Minibinder replacements against a Tir chaperone family protein

The target was a Tir chaperone family protein from Desulfovibrio vulgaris.

Target sequence: MTIRENAQQILDGLAETLQCGPLAFDDANKVDFGIDEDMGAIIYLSEDTSSLVVSIIPGRVDPDDTGLLYDILCGNYMWGFSAGGNMGIDRETGLLSIHRLIELPVDVAGDPMAFPELFAAMVGAARYWRARLAPEGTAPAASGAPTDFSGMIRI

Starting binder sequence: GDYWLSLSPFEDDDERRYRLRLIDEDGDESRPAFIPEDSMPFFAAYLLDAIARVREEDRPEAAVEVVLAAIESGGDLDAFKERAEELLQ

Backbone model:
């Protein structure tokens, strides 16, 4: 089984779990689709490095919301609030991405729910961060954060 | 209210876990829950999803209850999910 065939098995299992139509890589080895009507998902295949990169995009970050930017960094600390992945912001678009690299091959037949469960976890974390991106017009409180910020986010 | 959720690596003897705590604006901490490293990404993601869901339903006070349920689970994801499902319905 080739790396591309293995990656396609992963997409097939995901499509079945999501109850959506078939998923297939395009000519750029990418598949993208919408989640919850307001978020995006992109999966990239790299045959050269035998890997998938899964990226969930909750939305655009306001560059002036420094409290949120700091919370994103704190959530990224030791993979705690990024579903075991990383969070980053594309400077050009302002879009936040929660992403994870997955080494191939994956034994889909031996554990058919492993990738769908990982994907669902990434989406779950993304729903939280999506809610943080939607400004509520709240006046920023003066800084009152605890003195130890190791792995802390405001809820 | 101003609450913080703390999740950080913790190693005791030969076992690596993540320590989860709820912290209020006065710095008072809940007792910790210790989440196994292998389940941590799924545990934390489910918790974040549950918080987002109760806030979408205009139940912001329930976010603290969800975090407390996570702490009361002692880091057991299945136990947490069972309790959280009761709170979300």
């Amino acid at each position: 089984m080739t790396i591309r065939e293995n990656a396609q098995q992963i997409l097939d299992g995901l499509a079945e779990t999501l109850q959506c139509g078939p998923l297939a890589f395009d000519d750029a080895n990418k598949v993208d689709f919408g989640i919850d009507e307001d978020m995006g998902a992109i999966i990239y295949l790299s045959e050269d490095t035998s890997s998938l990169v899964v990226s969930i995009i909750p939305g655009r970050v306001d560059p002036d919301d420094t409290g949120l930017l700091y919370d994103i960094l704190c959530g990224n600390y030791m993979w705690g609030f990024s579903a075991g992945g990383n969070m980053g912001i594309d400077r050009e678009t302002g879009l936040l991405s929660i992403h994870r690299l997955i080494e191939l091959p994956v034994d889909v037949a031996g554990d058919p729910m492993a990738f769908p469960e990982l994907f669902a976890a990434m989406v779950g974390a993304a729903r939280y961060w999506r809610a943080r991106l939607a400004p509520e017009g709240t006046a920023p409180a003066a800084s009152g954060a605890p003195t130890d910020f190791s792995g802390m986010i405001r809820i | 209210g101003d609450y913080w959720l703390s999740l950080s690596p913790f190693e005791d003897d030969d076992e690596r876990r993540y320590r989860l705590r709820l912290i209020d604006e006065d710095g008072d901490e809940s007792r910790p829950a210790f989440i196994p490293e292998d389940s941590m990404p799924f545990f934390a993601a489910y918790l974040l999803d549950a918080i987002a869901r109760v806030r979408e339903e205009d139940r912001p006070e329930a976010a603290v209850e969800v975090v407390l349920a996570a702490i009361e689970s002692g880091g057991d994801l299945d136990a947490f999910k069972e309790r959280a499902e009761e709170l979300l319905q």

All structures and binding outcomes were computed predictions, and none was tested by experiment.

Trial 1. Replacing three binder residues, Y3G, W4H and A52M, made predicted affinity much lower. The variant could not be placed reliably on the target. Originally, binder Y3 and W4 lay along target residues M152 to I155, and binder A52 rested against target R127 and Y128. Lost aromatic packing or crowding by methionine could have been responsible. The starting sequence remained the working design.

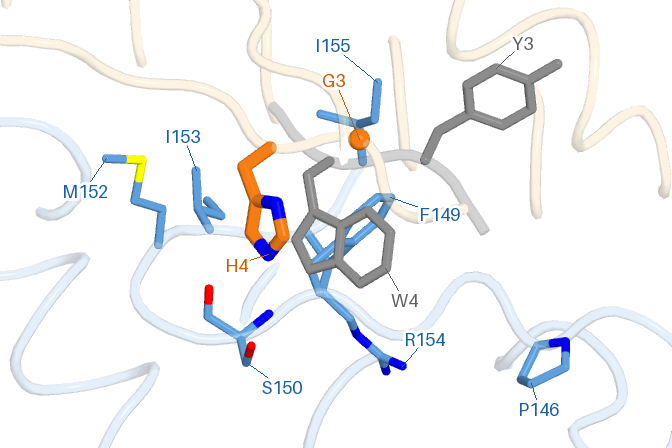
W4H and Y3G near target P146 and M152 to I155, with old side chains gray, new ones orange and target residues blue. The close-ups each come from a single predicted structure, whose polar contacts are dashed; the discussion ignores those that don't recur across predictions.

Trial 2. L22V left predicted affinity about the same and was not kept. Binder L22, in the second strand, only grazed target I155, and valine made no steady contact. Shortening so marginal a side chain apparently cost little.

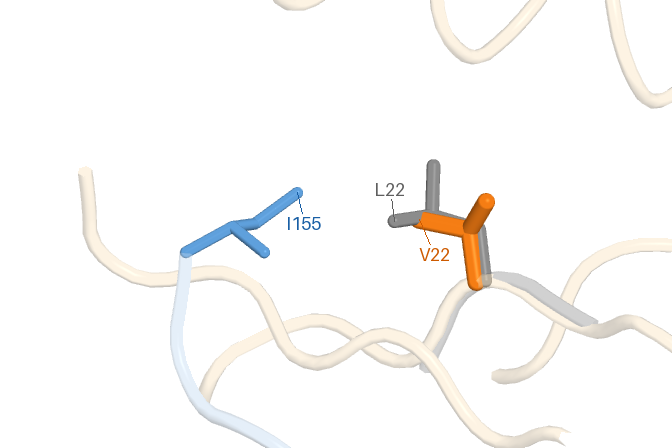
L22V beside target I155.

Trial 3. With L7S, P9M and R55I, predicted affinity was higher, and all three entered the working design. In the binder's first strand, S7 kept the backbone hydrogen bond to target G151 and contact with F81 but lost G80, while M9 met target M78 as proline had. In the first helix, I55 gave up arginine's hydrogen bond and packing with target I155. Binder E56 gained a salt bridge to target R130, and binder L5 and L20 gained contacts with target I153 and F81, respectively. These gains may explain the improvement, but no replacement was isolated.

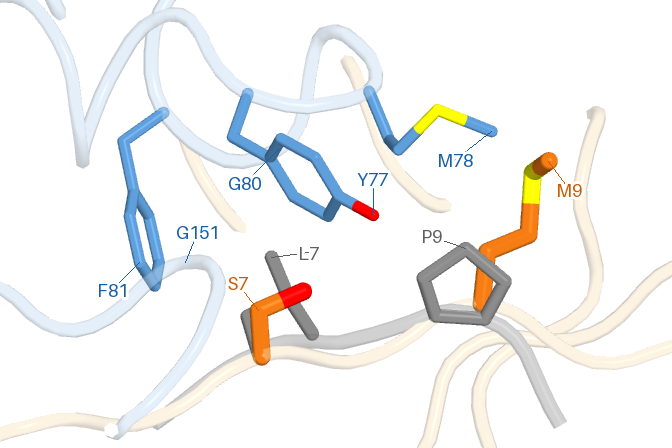
L7S and P9M near target M78, G80, F81 and G151.

Trial 4. P41S, A45V and D49W gave far lower predicted affinity and were discarded. No dependable binding arrangement emerged. In the working design's first helix, P41 lay against target A83 and G84, A45 against target A121, and D49 formed a salt bridge with target R127. Removing the charge or adding bulk to this helical face may have disrupted the fit.

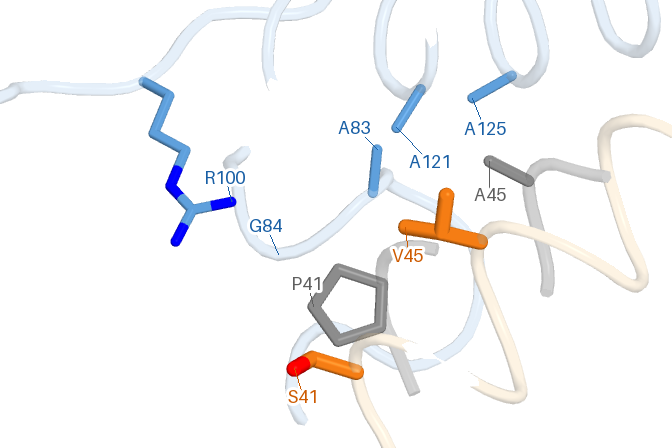
A45V and P41S near target A83, G84 and A121.

Trial 5. Predicted affinity was lower with S6W, so serine stayed. Binder S6 had only brushed target F81, G151 and M152, whereas tryptophan settled against M152, and binder I55 gained contact with target A131. These added contacts did not explain the decline.

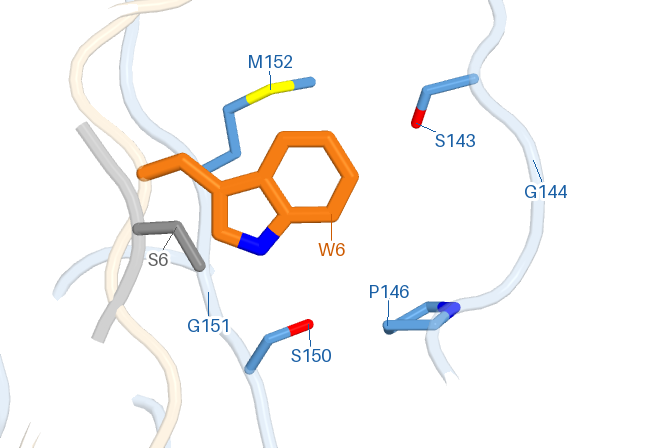
S6W near target P146, G151 and M152.

Trial 6. The pair L5H and L22V lowered predicted affinity sharply and was dropped. The variant's position on the target was uncertain. Binder L5 had contacted target F81 and I153 while hydrogen bonding to the I153 backbone. Because L22V alone had been neutral in an earlier design, the likelier cause was polar histidine in this hydrophobic site.

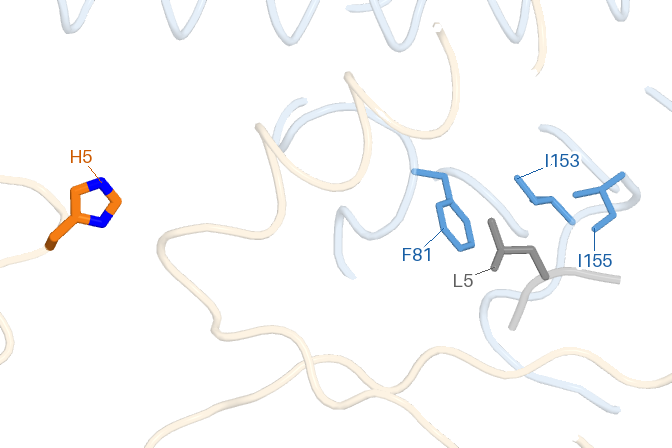
L5H, overlaid on the earlier design's pose, near target F81, I153 and I155.

Trial 7. L5N, A44L and A45Q also yielded much lower predicted affinity and were rejected. No reliable complex was obtained. Asparagine put a polar amide in place of the leucine facing target F81 and I153. The other replacements enlarged binder A44, near target G80 and F81, and binder A45, against target A121. Polarity and crowding were both plausible causes.

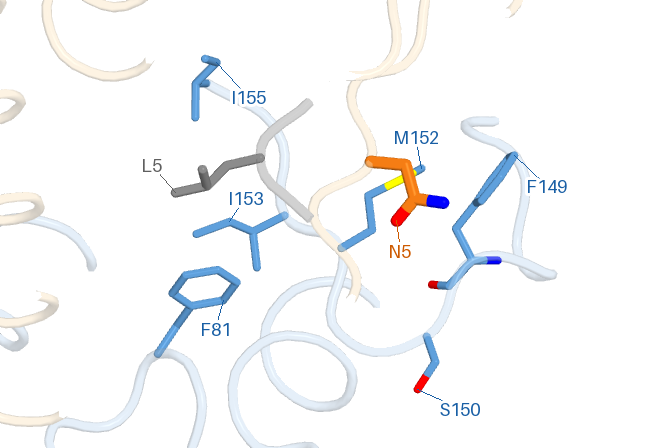
L5N, overlaid on the earlier design's pose, near target F81, I153 and I155.

Trial 8. A45G alone produced higher predicted affinity and joined the working design. Alanine had pressed against target A121, while glycine only skimmed target A83, A121, G124 and A125. Binder F42 also lost its contact with A121. Removing the methyl group may have let the helix sit more comfortably against these small residues, consistent with the poor results of combinations containing valine or glutamine here.

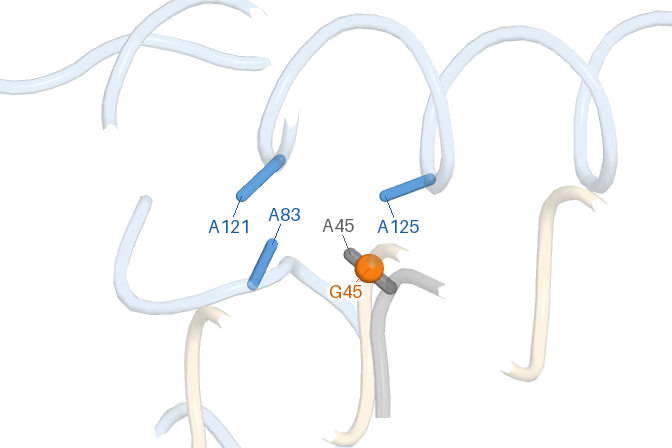
A45G facing target A83, A121 and A125.

Trial 9. After L48Y, predicted affinity was far lower, and leucine was retained. Binder L48 had nestled among target F81, A125 and Y128, but the tyrosine variant had no well-defined binding position. The pocket probably could not accommodate a larger, rigid ring bearing a polar hydroxyl.

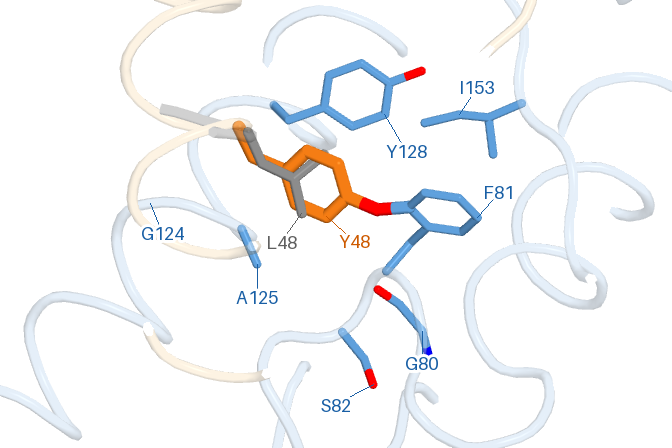
L48Y among target F81, A125 and Y128.

Trial 10. D2Q, M40N and D49L together led to much lower predicted affinity and were not adopted. Binder Q2 touched target P140, while N40 retained little of methionine's contact with target G80. Binder L49 still lay against target G124 and R127 but could not form aspartate's salt bridge. The bridge from binder E56 to target R130 also disappeared, making lost charge pairing a plausible contributor.

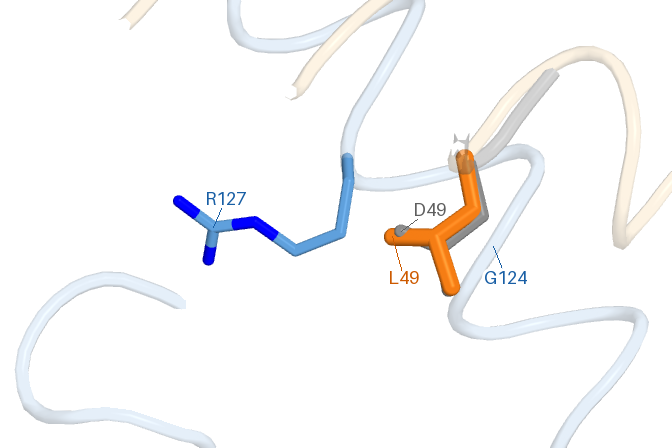
D49L beside target G124 and R127.

Trial 11. Predicted affinity was essentially unchanged by S7L and I55M, and the working design stood. Binder L7 regained target G80, and M55 reached target Y128 and A131. However, binder L5 lost contact with target I155, and binder L20 with target F81, so gains and losses may have balanced.

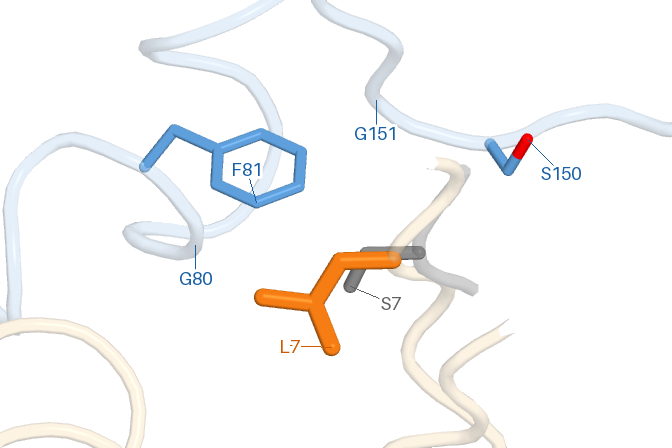
S7L near target G80, F81 and G151.

Trial 12. S7F, I23L and G45A drove predicted affinity far lower and were set aside. Binder F7 contacted target G80 and F81, L23 met target F149, and A45 again pressed on target A121. Binder Y18 lost its hydrogen bond to the target M78 backbone. Undoing the favorable glycine probably contributed, although the other replacements could have added to the loss.

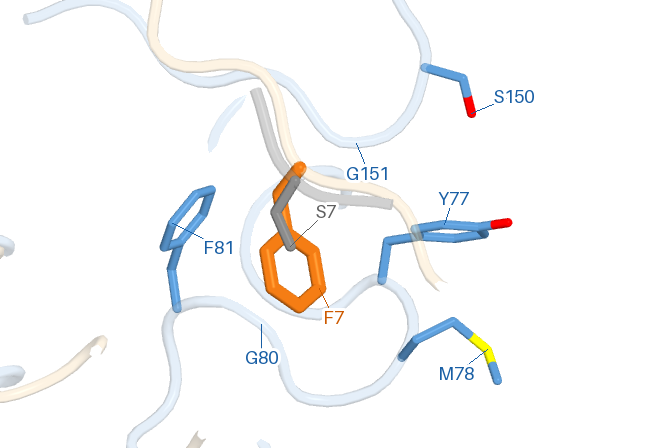
S7F near target M78, G80 and F81.

Trial 13. The reversion M9P made no appreciable difference to predicted affinity, and methionine stayed. Both side chains rested on target M78, suggesting that either nonpolar residue could serve this contact.

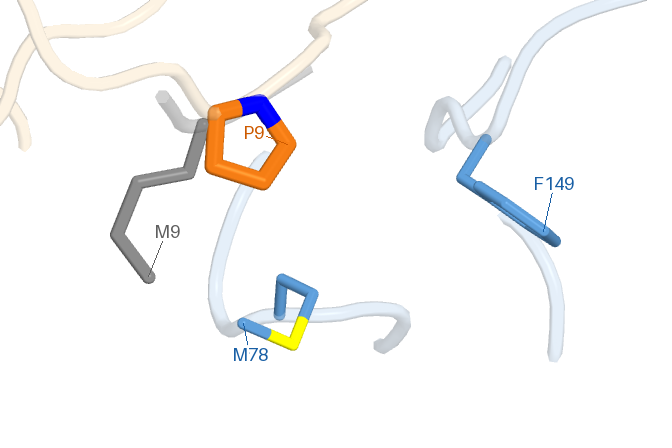
M9P near target M78 and F149.

Trial 14. E56K, A63M and V67H resulted in lower predicted affinity and were not carried forward. Reversing the charge at binder position 56 removed the salt bridge to target R130. In the second helix, M63 made no lasting contact, while H67 touched target I155 as valine had. Binder L5 lost its packing with target I153 and I155. Either the electrostatic or the hydrophobic loss could have mattered.

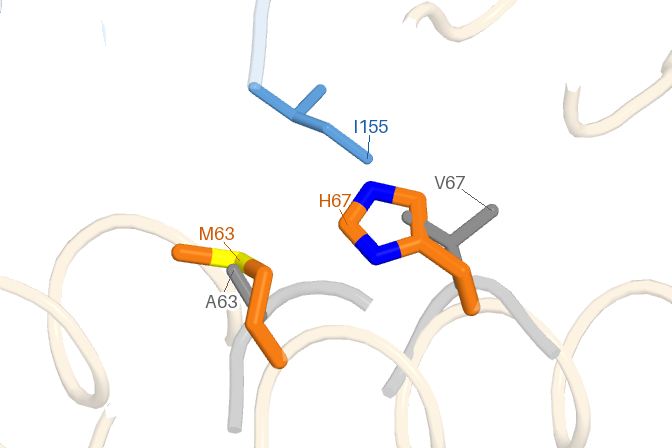
V67H and A63M near target I155.

Trial 15. Predicted affinity was much lower for L20N with L22E, and both leucines were kept. The variant could not be positioned with confidence. Binder L20 had contacted target F81, and L22 had lightly touched target I155. An amide and a charge probably suited these nonpolar surroundings poorly and may also have destabilized the binder's fold.

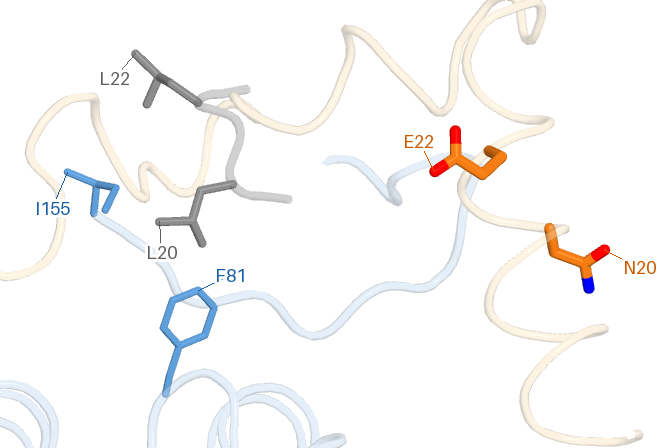
L20N and L22E, overlaid on the earlier design's pose, near target F81 and I155.

Trial 16. Combining S7L and M9P gave higher predicted affinity, and both reversions entered the working design. Binder L7 added target G80 to its contact with F81, and P9 stayed on target M78. Binder W4 gained target P146 and binder M40 gained target W79, although binder L5 and L20 lost packing with target I153 and F81. Since M9P alone and S7L with I55M had been neutral, the benefit apparently depended on the accompanying residues.

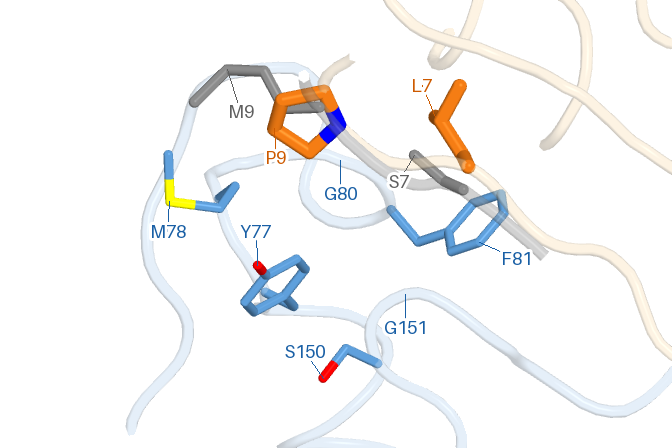
S7L and M9P near target M78, G80 and F81.

Trial 17. The single replacement D49V left predicted affinity far lower, so aspartate remained. Valine preserved contact with target G124 and R127 but lost the salt bridge to R127. Together with the earlier combinations containing leucine or tryptophan here, this suggested that nonpolar packing could not substitute for the negative charge.

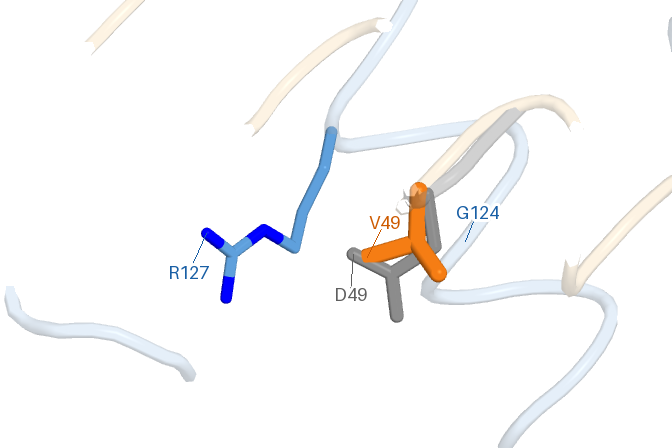
D49V beside target G124 and R127.

Trial 18. With D2Y and A44K, predicted affinity was much lower, and neither was kept. The model offered no trustworthy placement of the variant. In the working design, loop residue D2 formed a salt bridge with target R154, and A44 sat near target G80 and A83. Losing that bridge or forcing a long, charged lysine into a small space could explain the result.

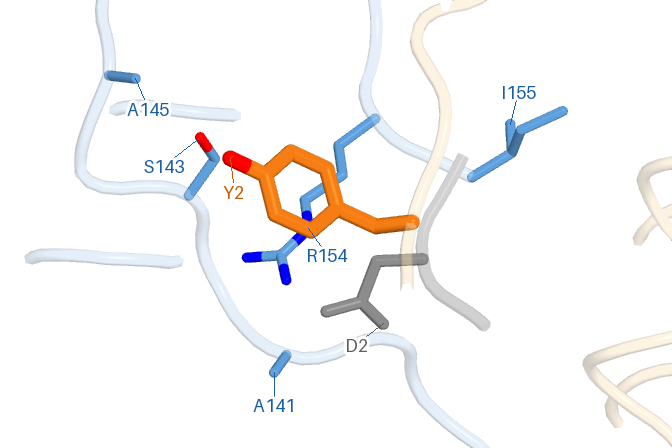
D2Y near target A145, R154 and I155.

The best design came from trial 16. It differed from the start only by A45G and R55I, and its predicted affinity was much higher.

Final binder sequence: GDYWLSLSPFEDDDERRYRLRLIDEDGDESRPAFIPEDSMPFFAGYLLDAIARVIEEDRPEAAVEVVLAAIESGGDLDAFKERAEELLQ

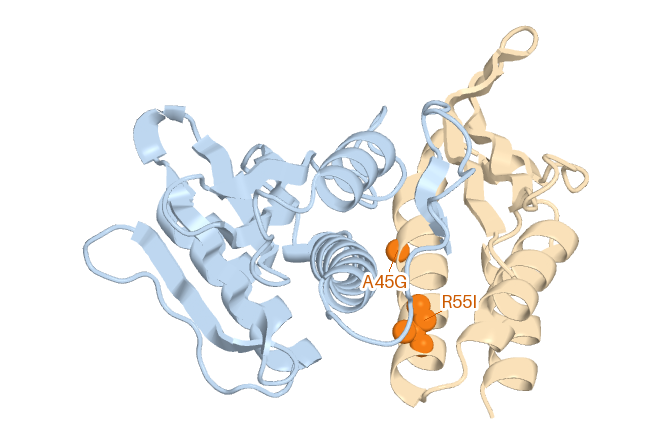
The final complex, with the target pale blue, the binder pale orange and the changes A45G and R55I marked by orange spheres.

The predictions favored a binder strand whose Y3, L5 and L7 made backbone hydrogen bonds with target I155, I153 and G151. Aromatic Y3 and W4 covered that target segment, the two leucines met target F81, and proline or methionine at binder position 9 served target M78. On the binder's first helix, they favored glycine at 45 opposite target A121, leucine at 48 among target F81, A125 and Y128, and aspartate at 49 paired with target R127. Binder F42 added packing on target E117 and L118, and acidic D2 and E56 paired with target R154 and R130. Isoleucine at 55 accompanied the improvement but was never tested alone.

The predictions disfavored tryptophan at binder position 6, tyrosine at 48 and loss of the charge at 49. Combined replacements also argued, less conclusively, against polar residues at 5, 20 and 22 and bulky ones at 44 and 45.